# Design review: a nanobody against Halobacteria pyrrolo-quinoline quinone

Target, the protein annotated as pyrrolo-quinoline quinone from Halobacteria (possibly a single domain): MLTISGETHTLRHSIGDVLETEEIILVKLNPESGEYDSRNVLGFDPTGTKVWESEVPEKDTRHTFSGIALRDGEIIGRSWNNHWYAIDPETGALDDRGFAGK

Starting nanobody, numbered sequentially along the chain: QLQLQESGPGLVKPSETLSLTCTVSGGPVRTRGYSLGWIRQPPGKGLEWIGHILYLGTTVYNPSLENRVTISVDTSKNQFSLKLSSVTAADTAVYYCARAKGFNVDNLPIDVRGQGTLVTVSS

Computed backbone of the complex, before any changes:
Amino acid sequence: MLTISGETHTLRHSIGDVLETEEIILVKLNPESGEYDSRNVLGFDPTGTKVWESEVPEKDTRHTFSGIALRDGEIIGRSWNNHWYAIDPETGALDDRGFAGK
Amino acid sequence: QLQLQESGPGLVKPSETLSLTCTVSGGPVRTRGYSLGWIRQPPGKGLEWIGHILYLGTTVYNPSLENRVTISVDTSKNQFSLKLSSVTAADTAVYYCARAKGFNVDNLPIDVRGQGTLVTVSS
Repeated sequence: MLTISGETHTLRHSIGDVLETEEIILVKLNPESGEYDSRNVLGFDPTGTKVWESEVPEKDTRHTFSGIALRDGEIIGRSWNNHWYAIDPETGALDDRGFAGK
Repeated sequence: QLQLQESGPGLVKPSETLSLTCTVSGGPVRTRGYSLGWIRQPPGKGLEWIGHILYLGTTVYNPSLENRVTISVDTSKNQFSLKLSSVTAADTAVYYCARAKGFNVDNLPIDVRGQGTLVTVSS
């Protein structure tokens, strides 16, 4: 169960990761085994309003984020499609950082 | 250097509310980039996370505990607390307060942990 600023959120999958930046709370959802969710990173503002879901990449075959982390001021996600993406905390837009990259 | 110490009753009756406080010394209770939370170890079992509260007030609670958990922070006393309602014998455990870097369900990145306090749920 996720609560932001007193608001409880019903989520379509279980919570895997939660990260905070100054303006955005990021929640990575864990789909059930064998399921895909191509928009499984959610952005919430500090008042508890969902403001974005992560962008679907142009080639979304087997795309679901398996993890997110804050690294050097950037939010980096690893996908089931074996690419790394930077995730824009303002919009959920993705910048493809390459295959099986660091 | 930051230190955490649990306090509260060691014995709680079934159906009542378990209430624990964690006192933080050597630094502020709230620090950007960190979460505050509770974990427990029932007798003969592994560690189980209860819930965490992040710097901006976001809370994440373990679904196995449903809506029985409340975690709150009191910055004026430099403390944070756990309330677990409607307890049963299954809630008997050693309870630890902890600080972590963010939250990850599979690998809690605990930075500092208290020594633990046993809470027994019994008639």

Every structure and effect described here comes from computational prediction, not from measurement.

## Design 1: CDR2 positions 60 and 61

Two binder mutations come together: valine 60 to tyrosine and tyrosine 61 to arginine. Val60 rests against target Ile15 and Val18, while Tyr61 contacts target Met1 and shares a backbone hydrogen bond with it.

The prediction for this pair against the target: strongly unfavorable. No reliable binding pose emerges, and the starting nanobody remains the running best. Crowding at 60 or a charge beside methionine could be responsible.

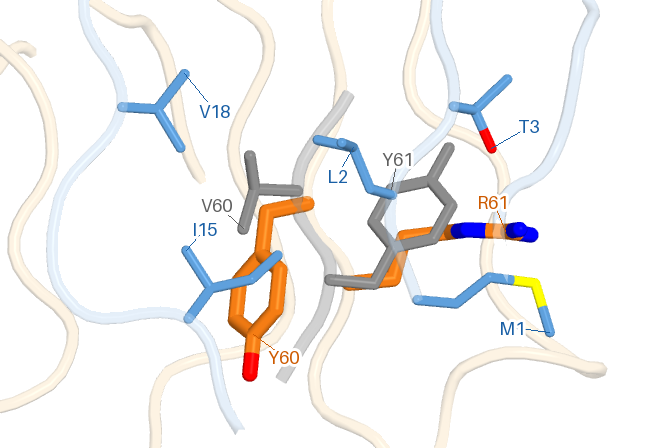
Valine 60 to tyrosine and tyrosine 61 to arginine, with old side chains gray, new ones orange, and target Met1, Leu2, Thr3, Ile15 and Val18 blue. In every panel, a dashed line is a polar contact in that particular model; the text goes by what most predictions agree on, which may be fewer bonds.

## Design 2: CDR2 position 54

Leucine 54 to tyrosine enlarges a side chain lying against target Val18 and Glu20. The mutation leaves predicted affinity about as it is and is not kept.

Tyr54 meets the same two residues. Nearby changes may cancel out: binder Thr58 trades target Ile4 for more contact with Glu20, and binder Phe103 gains target Leu19 as Val60 loses target Val18.

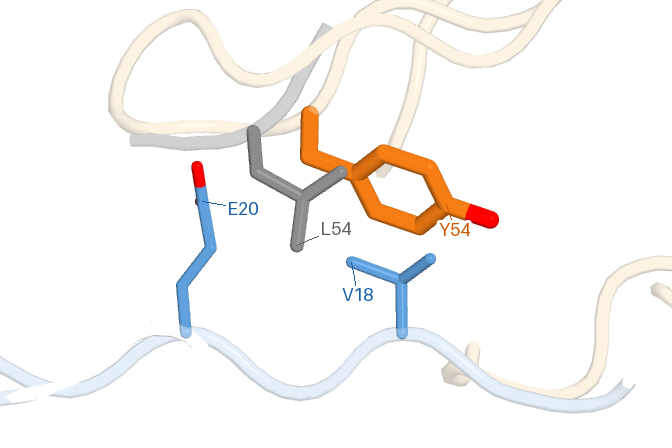
Leucine 54 to tyrosine, beside target Val18 and Glu20.

## Design 3: CDR2 position 61 and CDR3 position 109

Tyrosine 61 to isoleucine is paired with proline 109 to aspartate. Tyr61 holds target Met1 through packing and a backbone hydrogen bond; Pro109 has no lasting target contact.

In terms of predicted binding, the pair is an improvement over the running best, and both mutations are carried forward. Ile61 keeps the same interactions, and Asp109 finds no consistent partner. Better fit or a changed loop shape is possible, but neither mutation can be credited alone.

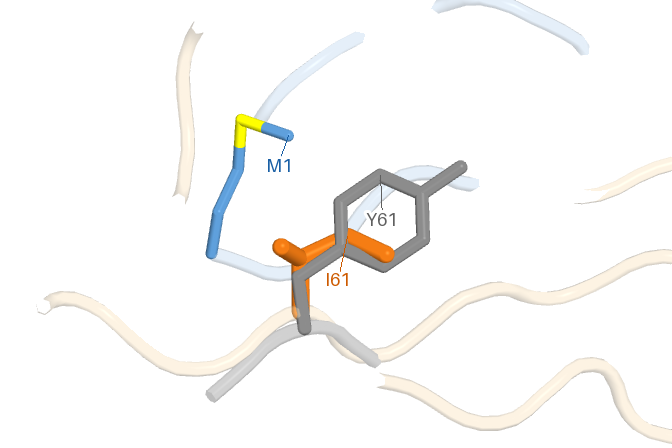
Tyrosine 61 to isoleucine, beside target Met1.

## Design 4: CDR3 position 104

Asparagine 104 to glutamate replaces a residue that touches and hydrogen bonds to target Asp17. Swapped into the running best, the change does not appreciably alter modelled binding and is dropped.

Glu104 still touches Asp17, but the hydrogen bond gives way to neighboring negative charges. The contacts do not explain why this is tolerated.

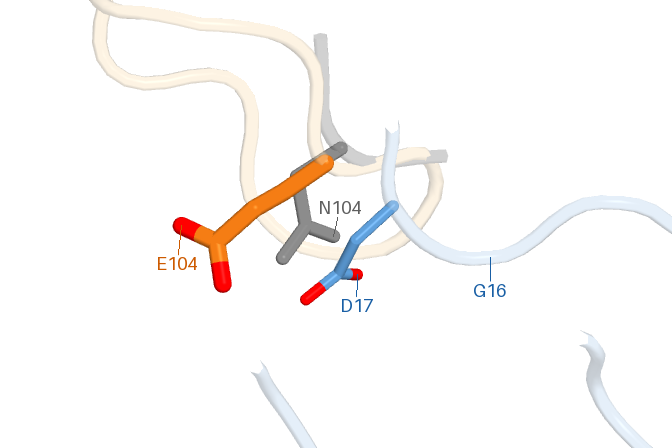
Asparagine 104 to glutamate, with target Gly16 and Asp17.

## Design 5: CDR2 position 59

Threonine 59 to valine removes the hydroxyl from a residue whose backbone pairs with that of target Thr3. The model indicates essentially unaltered binding, so Thr59 stays.

Val59 preserves the hydrogen bond, probably because it needs no side-chain atom. A salt bridge from binder Arg32 to target Glu22 also appears, without evident benefit.

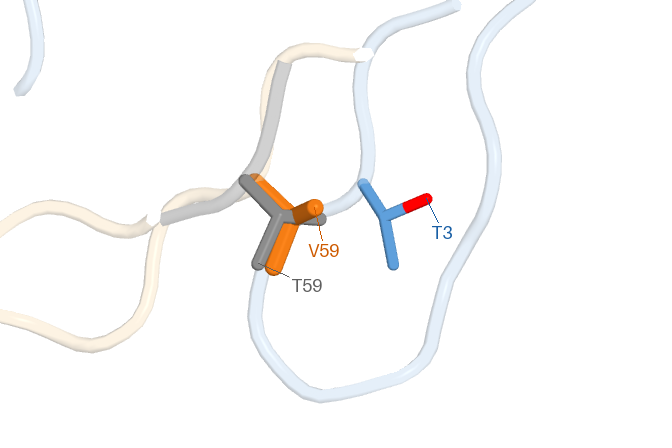
Threonine 59 to valine, beside target Thr3.

## Design 6: CDR3 position 102

Glycine 102 to asparagine adds a side chain where the binder only grazes target Val18. Expected effect on binding: essentially none.

Asn102 reaches target Leu19, but a polar amide plausibly gains little from a hydrocarbon neighbor. Gly102 is retained.

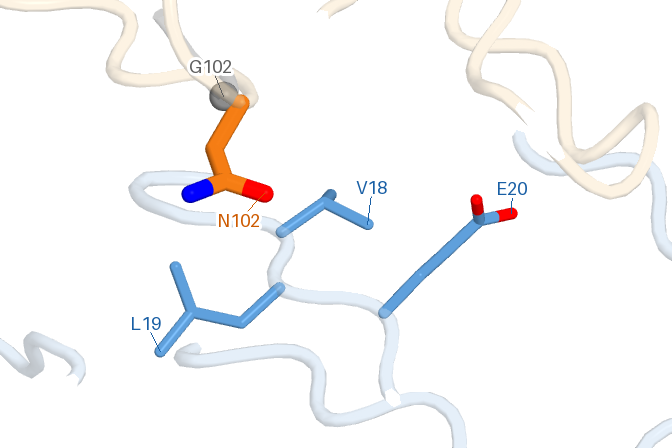
Glycine 102 to asparagine, with target Val18, Leu19 and Glu20.

## Design 7: CDR2 position 54

Leucine 54 to phenylalanine again changes the residue lying against target Val18 and Glu20. This mutation improves predicted affinity and joins the running best.

Phe54 keeps both partners, binder Arg32 forms a salt bridge with target Glu22, and binder Leu56 reaches target Pro46. The ring may cover this surface more fully than leucine. Tyrosine brings no such gain in design 2, perhaps because its hydroxyl is costly to bury, though the background also differs.

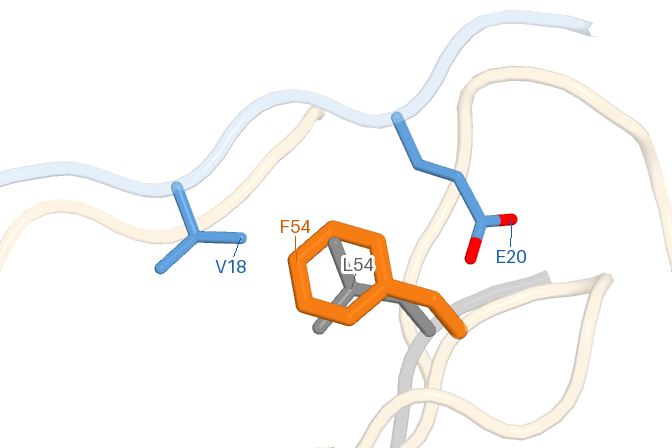
Leucine 54 to phenylalanine, beside target Val18 and Glu20.

## Design 8: CDR3 position 103

Phenylalanine 103 to histidine alters a residue that contacts target Ile15 and Val18 and pairs with the Val18 backbone. For predicted binding, it is neither a gain nor a loss, and Phe103 stays.

His103 keeps the backbone bond, touches target Leu19 and Ile68, and hydrogen bonds to target Asp17 and the Ile68 backbone. These additions may only compensate for lost hydrophobic packing, both here and at binder Leu56 and Val60.

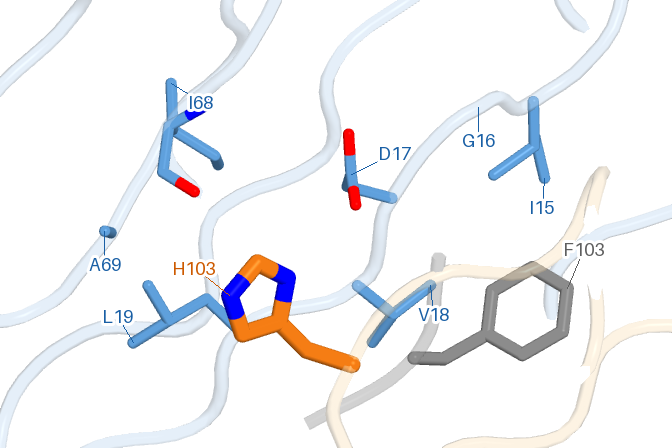
Phenylalanine 103 to histidine, with target Ile15 through Leu19, Ile68 and Ala69.

## Design 9: CDR2 position 56

Leucine 56 to valine shortens a residue that touches target Glu20 and Pro46 and bonds to Glu20 through its backbone. Placed in the running best, the change impairs computed binding and is discarded.

Val56 retains the Glu20 interactions but loses Pro46, suggesting that leucine's reach matters.

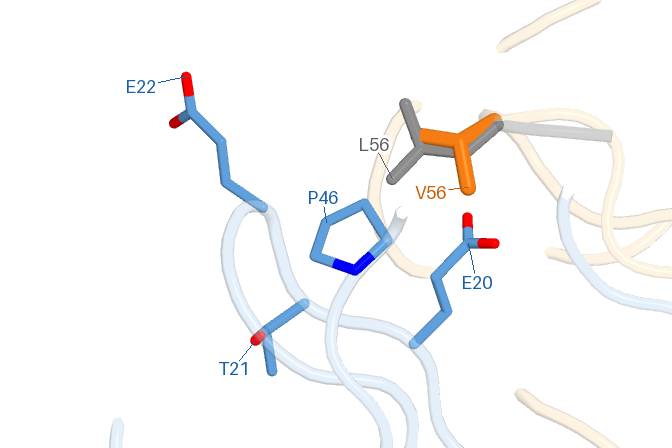
Leucine 56 to valine, with target Glu20, Thr21, Glu22 and Pro46.

## Design 10: CDR3 position 106

Aspartate 106 to asparagine neutralizes a residue with no persistent target contact. The model returns improved binding, and this design becomes the running best.

Asn106 has no regular partner either. Binder Asn104 loses its packing against target Asp17, and binder Asp109 now lies near that same acid, so the contacts do not explain the gain. Weaker long-range repulsion from an acidic target surface is one possibility.

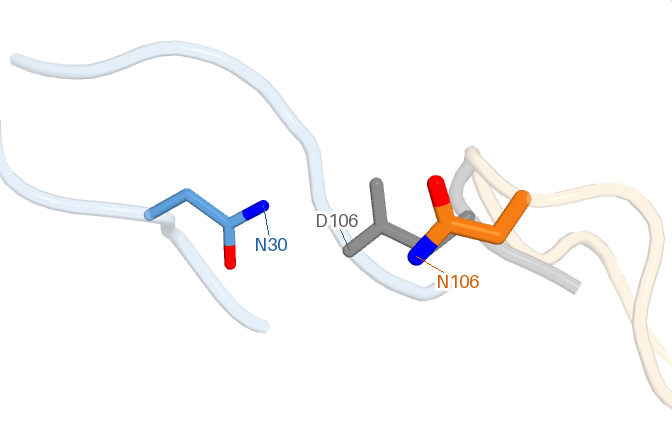
Aspartate 106 to asparagine, with target Asn30.

## Design 11: CDR2 position 57

Glycine 57 to arginine puts a long, positive side chain at a position that just brushes target Thr3. Predicted result against the target: no real effect.

Arg57 only skims target Thr3 and Glu20 and forms no salt bridge, so its charge seems to go unused. The mutation is not kept.

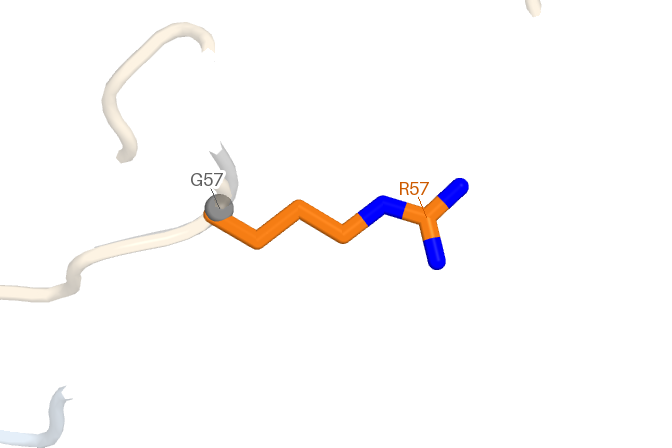
Glycine 57 to arginine, with no target residue near enough to show.

## Design 12: CDR2 positions 54 and 60

Phenylalanine 54 to valine accompanies valine 60 to leucine. In the running best, Phe54 covers target Val18, Leu19 and Glu20, and binder Val60 also meets Val18.

The pair sharply weakens predicted affinity and is rejected. The binder cannot be placed with confidence. A gap at 54, crowding at 60, or both might spoil the fit around target Val18.

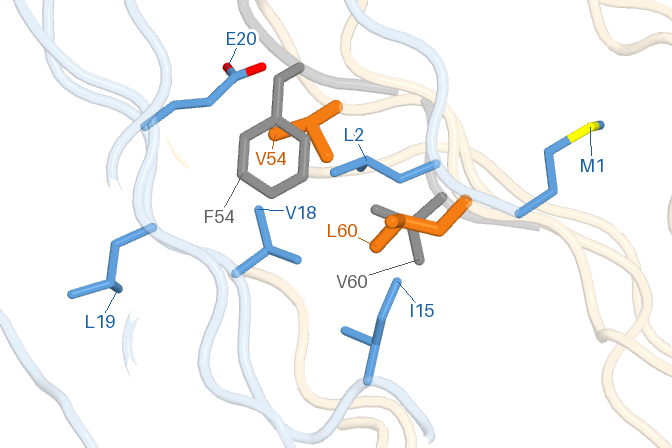
Phenylalanine 54 to valine and valine 60 to leucine, with target Met1, Leu2, Ile15 and Val18 through Glu20.

## Design 13: CDR3 position 103

Phenylalanine 103 to lysine replaces a residue now touching target Ile15, Asp17 and Val18. In modelled binding, it is level with the running best, which stays unchanged.

Lys103 keeps the backbone bond to target Val18, forms a salt bridge with Asp17, contacts Leu19, Ile68 and Ala69, and bonds to the Ile68 backbone. Losses elsewhere may offset this, including binder Asn104's hydrogen bond to target Asp17 and packing by binder Val60 and Val105.

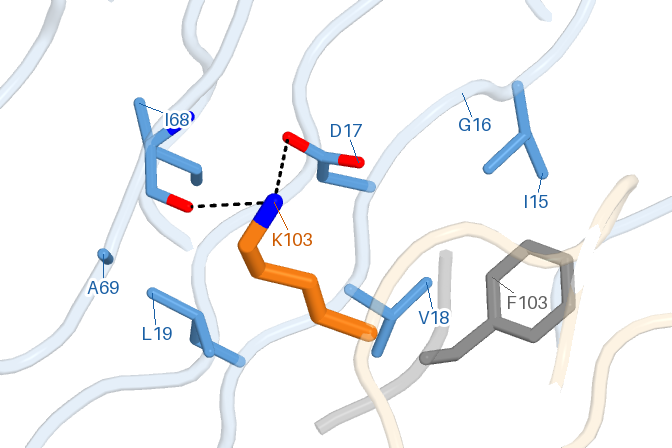
Phenylalanine 103 to lysine, with target Ile15 through Leu19, Ile68 and Ala69.

## Design 14: CDR2 positions 54 and 59

Phenylalanine 54 to arginine is combined with threonine 59 to tryptophan. Phe54 spans target Val18 through Glu20, and Thr59 pairs with the backbone of target Thr3.

Introduced into the running best, the changes severely impair predicted binding, and neither is kept. There is no dependable pose. Losing the hydrophobic ring is a plausible cause, though tryptophan's bulk may contribute.

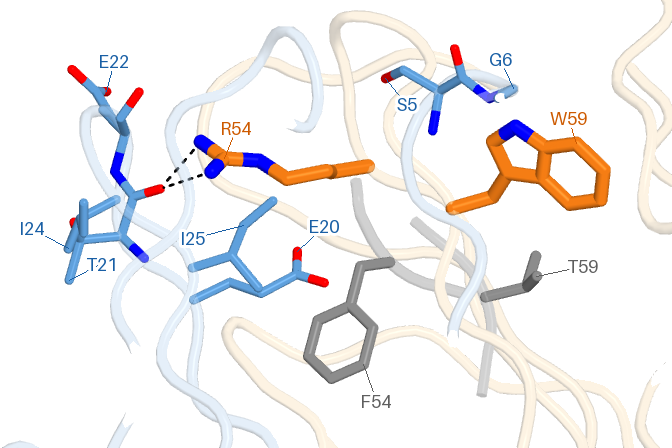
Phenylalanine 54 to arginine and threonine 59 to tryptophan, with target Ser5, Gly6, Glu20 through Glu22, Ile24 and Ile25.

## Design 15: CDR2 position 57

Glycine 57 to tyrosine adds a ring where contact with target Thr3 is marginal. The model reports much the same binding, so Gly57 remains.

Binder Thr58 gains a hydrogen bond to target Glu20, but Tyr57 hardly reaches target Thr3 or Glu20. Together with the arginine result, this suggests a peripheral position.

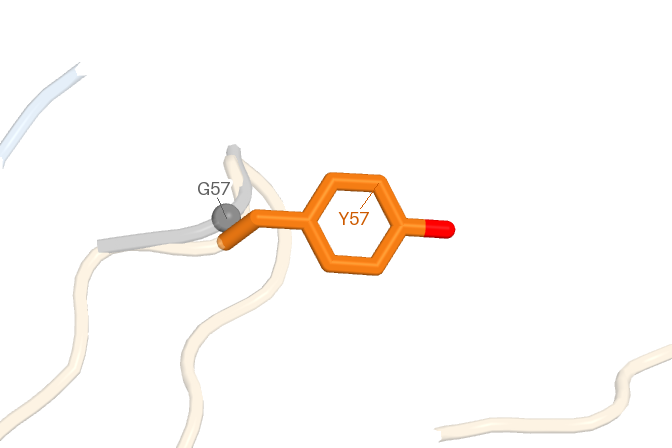
Glycine 57 to tyrosine, with no target residue close enough to appear.

## Design 16: CDR2 position 54

Phenylalanine 54 to asparagine exchanges the ring over target Val18, Leu19 and Glu20 for a small amide. The computed effect on binding: strongly unfavorable.

No trustworthy pose results, and Phe54 stays. Because this mutation stands alone, it is the clearest sign that the site depends on a sizable, largely nonpolar side chain.

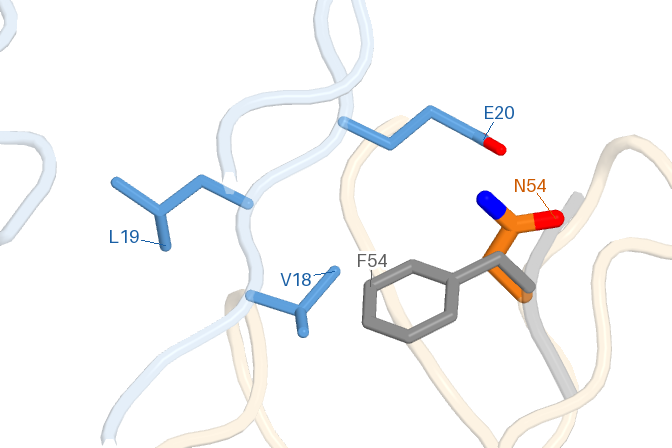
Phenylalanine 54 to asparagine, overlaid on the earlier design's pose, with target Val18, Leu19 and Glu20.

## Design 17: CDR3 position 102

Glycine 102 to asparagine returns, now alongside binder Phe54 and Asn106, with the glycine lightly touching target Val18 and Leu19. Here the mutation weakens predicted affinity and is dropped.

Asn102 only grazes target Leu19, and binder Phe103 loses target Ile15, although other contacts form. The loop may now rely on glycine's flexibility; the contrast with design 6 suggests that tolerance depends on the surrounding sequence.

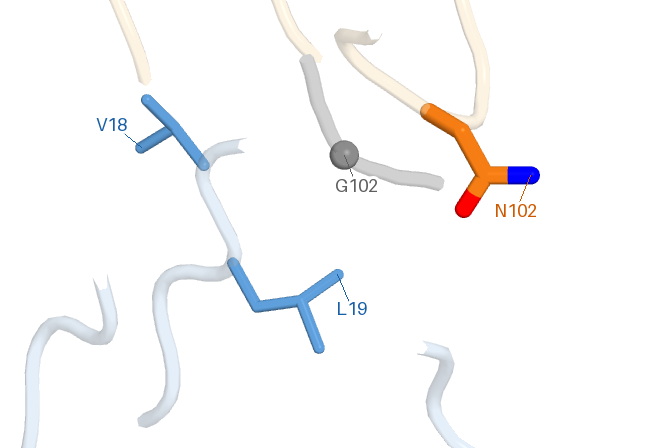
Glycine 102 to asparagine, beside target Val18 and Leu19.

## Design 18: CDR2 positions 54 and 61

Phenylalanine 54 to leucine and isoleucine 61 to tyrosine restore two starting residues. Phe54 contacts target Val18 through Glu20, and Ile61 holds target Met1.

In terms of predicted binding, this is a large step backward from the running best, and it is not adopted. Leu54 misses target Leu19, binder Phe103 loses target Ile15, and Tyr61 keeps the interactions with target Met1. Design 7 suggests that position 54 contributes to the loss; the share of position 61 is unresolved.

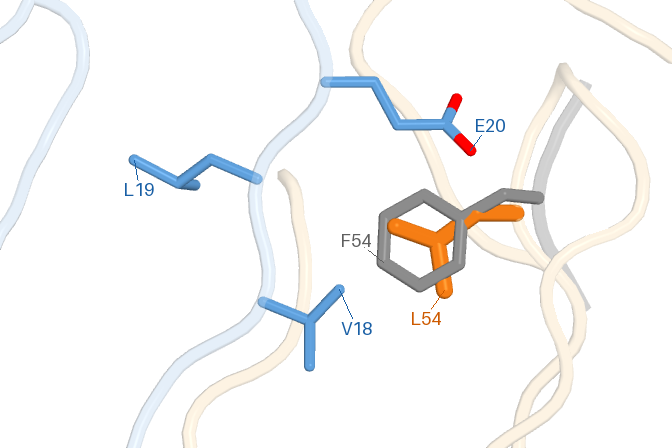
Phenylalanine 54 to leucine, with target Val18, Leu19 and Glu20.

## Design 19: CDR2 position 54 and CDR3 position 105

Phenylalanine 54 to tyrosine comes with valine 105 to tyrosine. Phe54 lies across target Val18 through Glu20, while Val105 touches target Gly16 and pairs with its backbone.

Swapped into the running best, the changes greatly impair modelled binding and are discarded. Tyr54 loses target Leu19, and Tyr105 leaves target Gly16, merely brushing Ile15. Binder Phe103 also loses its packing and backbone bond with target Val18. Bulk at 105 may pry CDR3 off the target strand, but neither mutation is tested alone in this background.

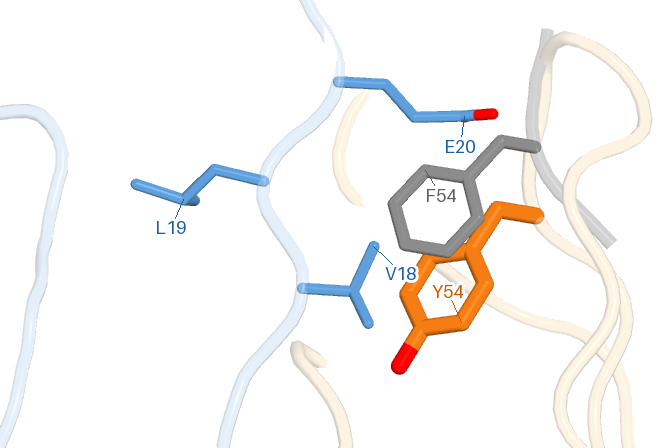
Phenylalanine 54 to tyrosine, with target Val18, Leu19 and Glu20.

## What the target wants from a binder

The best overall is design 10: QLQLQESGPGLVKPSETLSLTCTVSGGPVRTRGYSLGWIRQPPGKGLEWIGHIFYLGTTVINPSLENRVTISVDTSKNQFSLKLSSVTAADTAVYYCARAKGFNVNNLDIDVRGQGTLVTVSS

It carries leucine 54 to phenylalanine, tyrosine 61 to isoleucine, aspartate 106 to asparagine and proline 109 to aspartate. Its predicted binding is far better than the starting nanobody's, and its interface is confidently modelled.

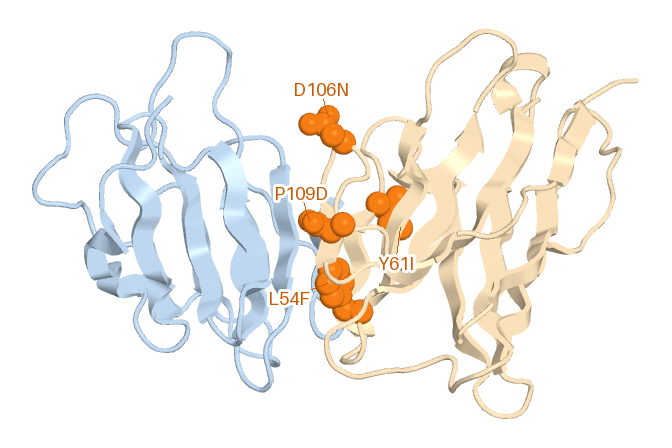
The final complex, with the target pale blue, the binder pale orange and side chains that differ from the start as orange spheres.

The predictions favor a binder that holds the target's strands through its own backbone. Binder residues 59 and 61 pair with target Thr3 and Met1, binder residues 103 and 105 pair with target Val18 and Gly16, and the backbones of binder Tyr55 and Leu56 bond to target Glu20.

Among side chains, the clearest preference is phenylalanine at 54, over target Val18 through Glu20. Leucine is favored over valine at 56, and neutral asparagine over aspartate at 106. Compact hydrophobic residues at 60, 61 and 105 appear suitable, though that evidence comes only from paired mutations, as does the support for Asp109.

Binder positions 57, 59, 103 and 104 accept the single substitutions tried without predicted gain, even when a salt bridge forms. The predictions argue against small or strongly polar residues at 54, a shorter side chain at 56, asparagine at 102 in the final background and, less certainly, extra bulk at 60 or 105.